Engineer: The target is an RmlD substrate binding domain-containing protein from Alphaproteobacteria.

Target sequence: METDAVEPAEAYPASKIAAEATLRESGLNWSILRFPFVYGDGDGHLAMLPRHVAAFGFHPANRMSTVHHRDIATATKLALDGTFDGHIVNIADEAPTTIYELVDMVGESMPPSCEPMPDPWHLHIDASLARSLGFRPIVRTVYQAAQEGIL

Starting minibinder: SIEEEFIDKDGNIIKIKVLPADGKPGNVPIPVIKIKPSGEIVIVLVYLENVNEPVTKTVVELIVEEIKQ

A model of the two together, with the target as the first chain:
């Protein structure tokens, strides 16, 4: 009796790439959404930024793209209605914000950096395609989220 | 976390939930599948990763449900 080992130990990125290629070739009505730094509604993710800076070597004066949980929903509604059909879109709010500012909003702090900042836009993503297709974030900035009590 | 209901262009009642998630691998796309009354299949593939932090664990869960009346 021959038993197939049906679990090839394929790399996670390889299966992800294969799924996207299959979807593109399917003739189905597809879209792909990509998000930058996700935060909102007390998830504690902003408070972890000092750890992320330490772990990944970010410069805290870099401007980082963000997106609120509620705009994950906003973008998904548009995708389900066909707005992004056949597109890969980046979804971000309107104001990339420094890590210094982000941590201050949640009562954390970053020590000042003495390092050069070789790429101030390293953490930015370009969401202009989604905006040209009609995406408008309802939480336009992290400052708006703070003011509305939905950080 | 949020929950929203809306009526899509075809008159279906759709619920979207964005919930905290913990311990799940980052970089795993979330497929969202909707079958329209016409029979058209819509597939939305959602990456909940910070493209600048590719090893970050997924911190939210996206659930899309069609609510039958």
């Amino acid at each position: 009796m021959e038993t197939d080992a049906v679990e090839p130990a394929e790399a996670y990125p390889a299966s992800k790439i294969a799924a996207e290629a299959t979807l593109r070739e399917s003739g189905l009505n597809w879209s792909i959404l990509r998000f930058p730094f996700v935060y909102g509604d007390g998830d504690g993710h902003l408070a972890m930024l000092p750890r992320h800076v330490a772990a990944f070597g970010f410069h805290p004066a870099n401007r980082m793209s963000t997106v609120h949980h509620r705009d994950i929903a906003t973008a998904t509604k548009l995708a389900l209605d066909g707005t992004f059909d056949g597109h890969i879109v980046n979804i971000a709010d309107e104001a990339p914000t420094t890590i210094y500012e982000l941590v201050d909003m949640v009562g954390e702090s970053m020590p000042p950096s003495c390092e050069p900042m070789p790429d101030p836009w390293h953490l930015h993503i370009d969401a202009s395609l989604a905006r040209s297709l009609g995406f408008r974030p309802i939480v336009r900035t992290v400052y708006q989220a703070a003011q509305e009590g939905i950080l | 976390s949020i929950e929203e209901e809306f009526i899509d262009k075809d008159g279906n009642i759709i619920k979207i939930k964005v919930l905290p998630a913990d311990g799940k691998p980052g970089n795993v796309p979330i497929p969202v599948i909707k079958i329209k009354p016409s029979g058209e299949i819509v597939i939305v593939l959602v990456y909940l990763e910070n493209v600048n932090e590719p090893v970050t664990k997924t911190v939210v869960e996206l659930i899309v449900e069609e609510i039958k009346q």

Analyst: All structures here, and all verdicts on whether a mutation strengthens, weakens or maintains binding, are computed rather than measured.

Engineer: Round one makes L45D in the binder's fourth strand. What happens?

Analyst: It is expected to hurt. Binder L45 rests against target L23 and I32, while its backbone hydrogen-bonds to target S31 and L33, pairing the two proteins' strands. Aspartate leaves no reliable pose, probably because burying a charge against hydrophobic side chains is costly. The starting design remains the reference.

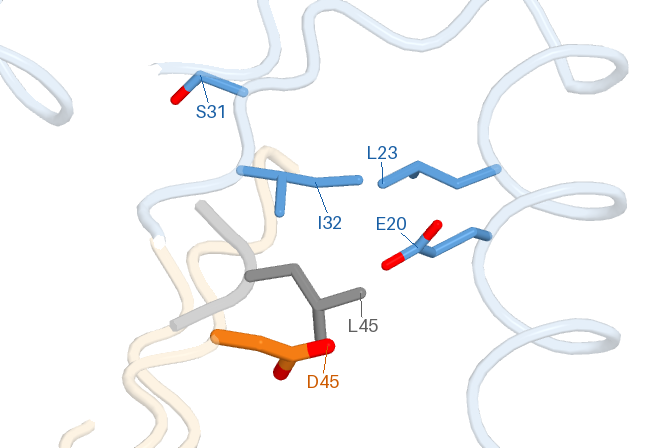
L45D near target E20, L23, S31 and I32, with the old side chain gray, the new one orange and target residues blue. Here and below, any dashes link polar atoms that lie close in one sampled model; the text goes by what most predictions agree on, which may be fewer bonds.

Engineer: What about V42I, on the same strand?

Analyst: This is expected to be a weaker binder. Binder V42 lies against target N29, and with isoleucine the binder cannot be placed confidently. The extra carbon may crowd the site, but the contacts don't establish that.

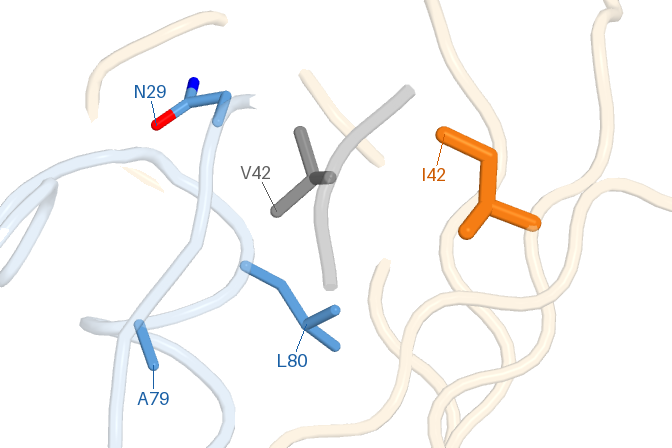
V42I overlaid on the earlier pose, near target N29, A79 and L80.

Engineer: And V46L?

Analyst: It is predicted to stabilize the complex greatly, and becomes the reference. Leucine keeps valine's contacts with target L33 and F35 and also reaches T76, plausibly filling this largely hydrophobic patch better. The pose shifts: binder V32 meets target T76, binder V42 meets target L80, and binder K34 forms a salt bridge with target D81. Binder I2, F6 and K9 lose their respective contacts with target R70, K77 and D81.

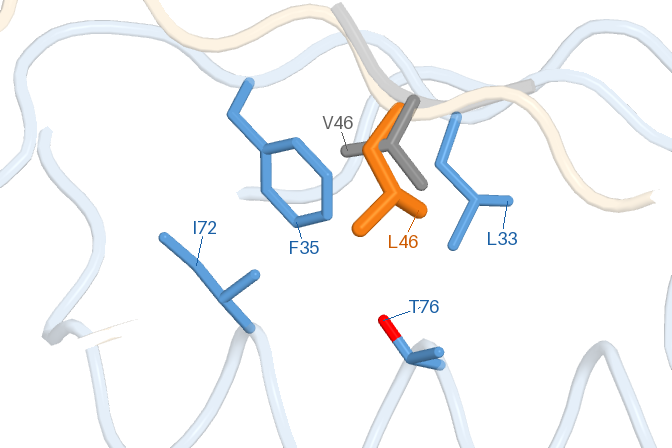
V46L with target L33, F35, I72 and T76.

Engineer: How do N27D and Y47R fare together?

Analyst: They are expected to hurt badly. Binder D27 turns a glancing contact with target K16 into a salt bridge, but R47 puts positive charge beside that same lysine. It also loses the tyrosine's hydrogen bond to target E20, packing against R34 and backbone pairing with F35. The binder moves, giving up its salt bridge to target D81. Repulsion may contribute, though neither mutation is isolated.

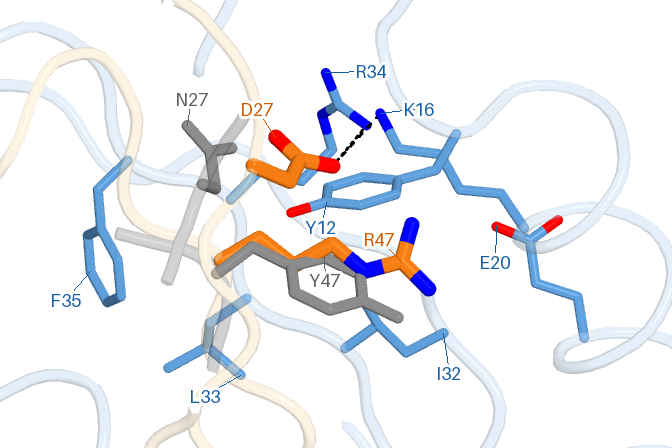
N27D and Y47R with target K16, E20, I32, R34 and F35.

Engineer: What do K34E and E49M do?

Analyst: The pair is predicted to destabilize the complex severely, and no dependable pose emerges. Binder K34, in the third strand, lies against target L80, hydrogen-bonds to its backbone and pairs with D81, which glutamate would presumably repel. Binder E49 only grazes target F35, so the charge reversal is the likelier cause, but that is an inference.

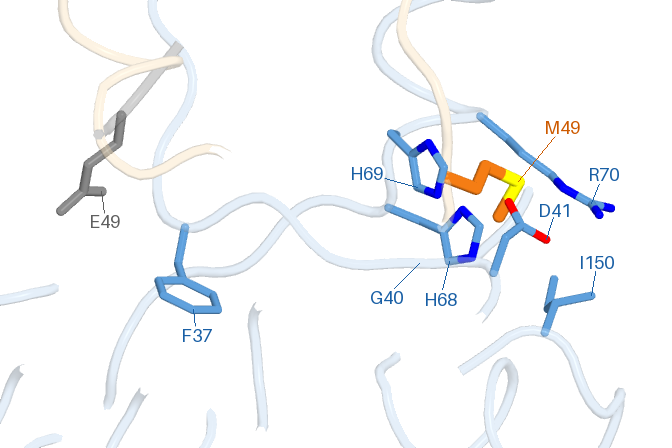
E49M overlaid on the earlier pose, near target F37, D41, H69 and R70.

Engineer: Suppose Y47R comes with V42E.

Analyst: That is expected to be a much weaker binder. Binder V42 sits against target N29 and L80, which glutamate hardly reaches. Binder R47 again lies near the like charge of target K16, and now loses both backbone pairings as the pose shifts. Both arginine variants fare poorly, though each carries a second mutation.

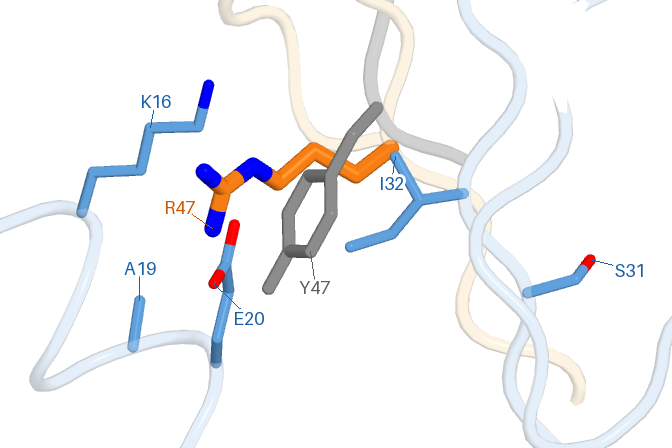
Y47R, with the old binder overlaid on the new pose, near target K16, E20 and I32.

Engineer: What about Y47P alone?

Analyst: It is expected to hurt greatly, leaving the binder's placement uncertain. Proline lacks the amide hydrogen used in strand pairing, and cannot replace the tyrosine ring's packing against target K16, I32 and R34. Both losses probably matter.

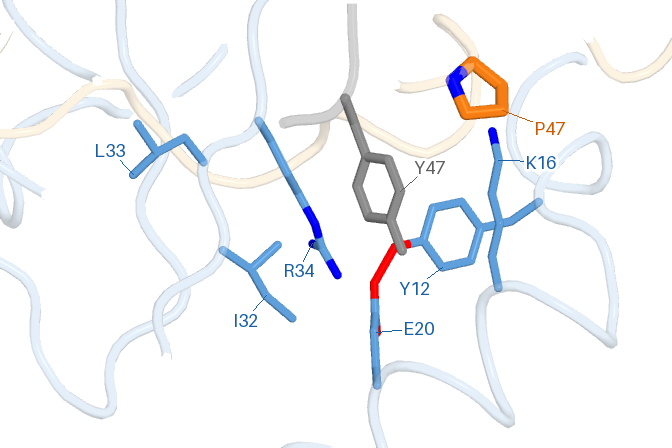
Y47P overlaid on the earlier pose, near target K16, E20, I32, L33 and R34.

Engineer: Next come L46Y and, in the binder's helix, I63D.

Analyst: Together they are predicted to destabilize the complex sharply, with no trustworthy pose. Tyrosine may be too bulky for leucine's place among target L33, F35 and T76. Aspartate puts a charge where binder I63 covers target A73 and T76. Either could be responsible.

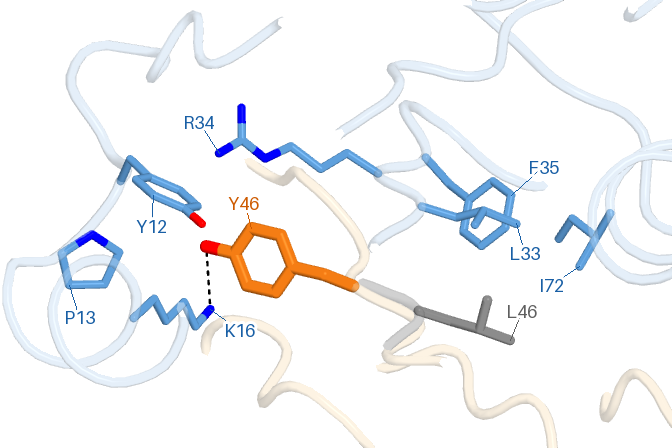
L46Y with target L33, R34, F35 and I72.

Engineer: How does E66V, further along the helix, compare?

Analyst: It is expected to be a far weaker binder. Binder E66 lies along target A73, T74 and K77, whereas valine makes no lasting contact. The pose changes, bringing binder D8 near the like-charged target D81 and pulling binder V32, V42 and V44 off target T76, L80 and L33. Valine's shorter reach and poorer fit to helices are plausible causes.

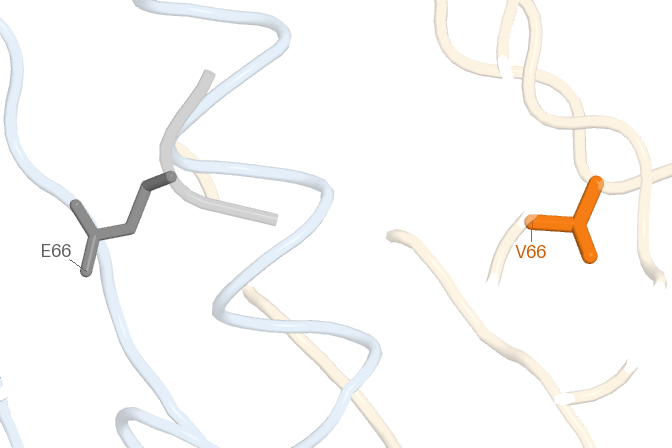
E66V, with the old binder overlaid on the new pose and no target residue close enough to draw.

Engineer: And P31R with L46V?

Analyst: This combination is expected to help, and becomes the reference. Binder position 31, in the third strand, has no persistent target contact with either residue. The restored V46 keeps target F35 but lets go of L33 and T76, while binder D22 gains contact with target K16. These contacts don't explain the gain. Removing proline might regularize the binder's own strand.

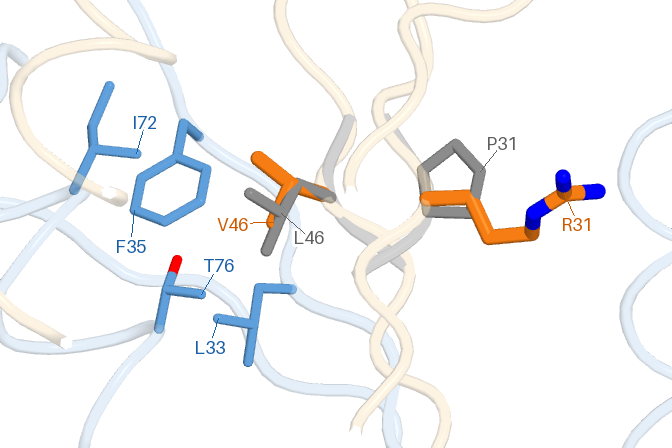
P31R and L46V, with target L33, F35, I72 and T76.

Engineer: What does I63R do to that design?

Analyst: It is predicted to destabilize the complex greatly, and no convincing pose remains. Binder I63 fits against target A73 and T76. Here and in the earlier aspartate pair, a charge accompanies a large loss, suggesting that this spot needs a nonpolar side chain.

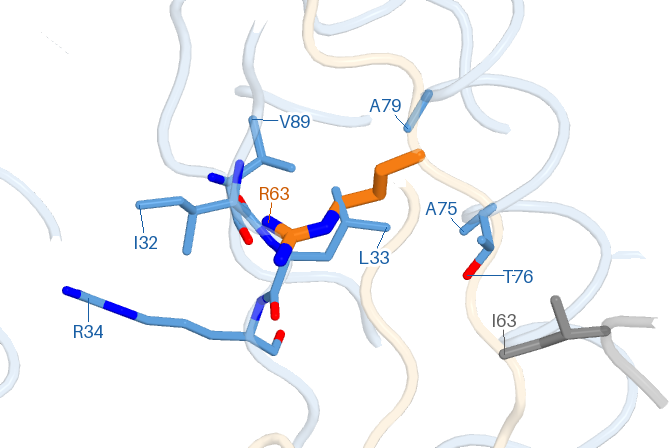
I63R overlaid on the earlier pose, near target L33, A75, T76 and A79.

Engineer: How about V46M with E49H?

Analyst: Predicted binding is about the same, so the reference stays. Methionine adds target L33 and T76 to valine's F35 contact, while histidine only brushes target K16, F35 and H45. Binder V55 gains target D43, but binder L45 loses target I32, and binder Y47 loses target R34 and its backbone pairing with F35. Gains and losses may cancel.

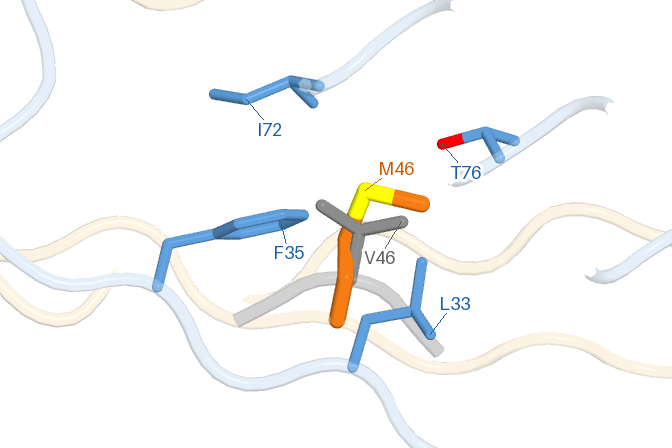
V46M with target L33, F35, I72 and T76.

Engineer: And L62S, in the helix?

Analyst: It is expected to make little difference, and is not carried forward. Leucine lies against target H69 and R70. Serine gives up R70 but keeps H69 and hydrogen-bonds to it, and binder T58 also meets that histidine. This polar patch seems to accept hydrogen bonding in place of bulk.

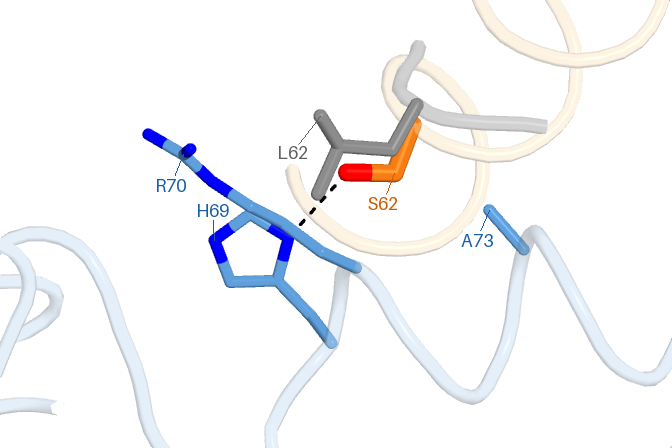
L62S with target H69, R70 and A73.

Engineer: What happens with K34A and I67D?

Analyst: They are expected to hurt severely, and the pose is unresolved. Alanine cannot make binder K34's salt bridge to target D81 or its side-chain hydrogen bond to the L80 backbone. Aspartate replaces binder I67, which also leans on target L80. Both plausibly weaken the same site, but their shares are unknown.

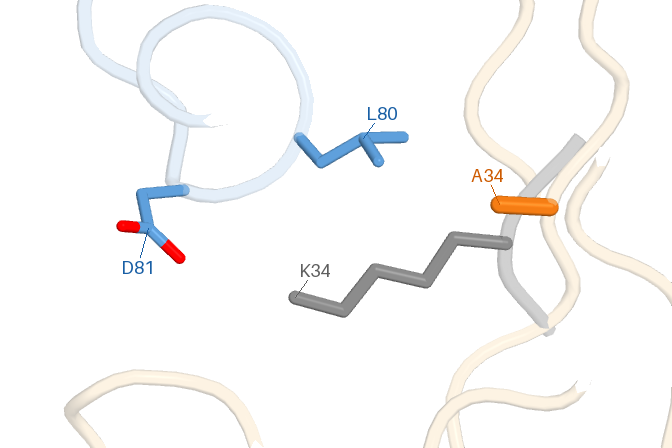
K34A with target L80 and D81.

Engineer: What about P29A with S38N?

Analyst: The complex is predicted to be about as stable, and the reference holds. Neither binder position, in the third strand and a loop respectively, contacts the target consistently before or after. Binder D22 gains a salt bridge to target K16, without evident benefit.

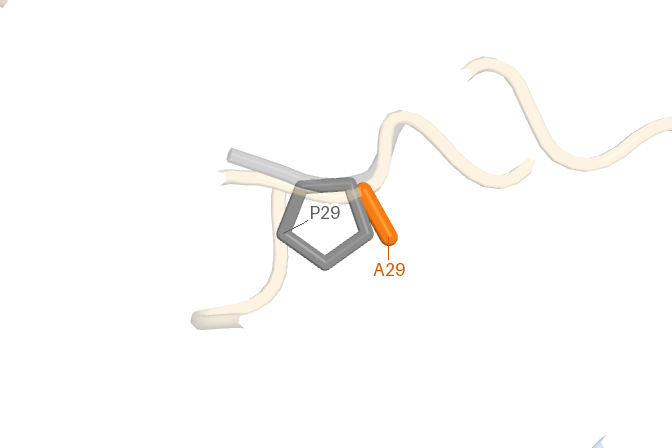
P29A, with no target residue close enough to draw.

Engineer: And L48K with V55A?

Analyst: This is expected to be a much weaker binder. At binder position 48, lysine trades leucine's contact with target F35 for V38. In the helix, alanine loses binder V55's contacts with target V38 and H45. The pose shifts, separating binder L45 from target L23 and breaking binder N50's backbone hydrogen bond to target H45. Lost hydrophobic packing at either position could explain it.

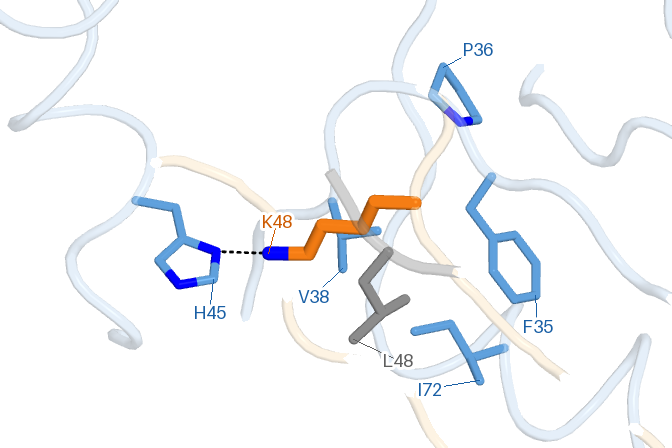
L48K with target F35, P36, V38, H45 and I72.

Engineer: Which design is best overall?

Analyst: The one from round ten: SIEEEFIDKDGNIIKIKVLPADGKPGNVPIRVIKIKPSGEIVIVLVYLENVNEPVTKTVVELIVEEIKQ

It is expected to be a much stronger binder than the start, with a confidently modelled interface. Because position 46 is back to valine, P31R is the only net mutation. Its predicted benefit appears indirect, since the arginine makes no lasting target contact.

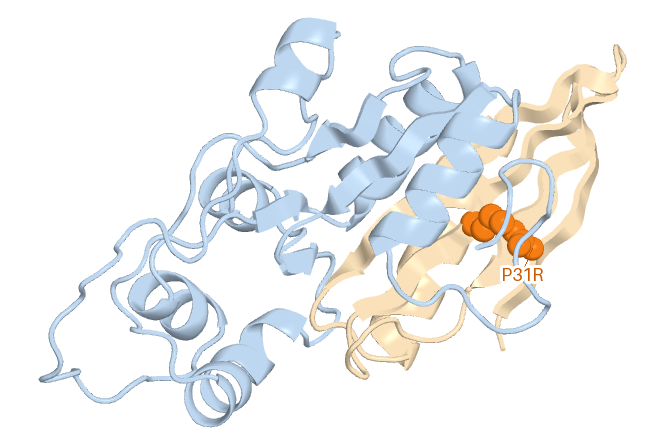
The final complex, with the target pale blue, the binder pale orange and the side chain differing from the start as orange spheres.

Engineer: So what does this target want from a binder?

Analyst: The predictions favor a strand whose backbone, at binder I43, L45 and Y47, pairs with target N29, S31, L33 and F35. Along it, they favor valine at 42, hydrophobic residues at 45 and 48, and tyrosine at 47. Position 46 accommodates valine, leucine or methionine, depending on the rest of the design. In the neighboring strand, they favor arginine over proline at 31, and lysine at 34 facing target D81.

On the binder's helix, they favor keeping nonpolar V55, I63 and I67, plus E66 along target A73, T74 and K77, while position 62 tolerates serine. The evidence for 34, 48, 55 and 67 comes only from paired mutations.

They disfavor charges at hydrophobic contacts, especially binder 45 and 63, proline at 47 and valine at 66. Positive charge at 47 beside target K16, and negative charge at 34 beside target D81, are probably best avoided too.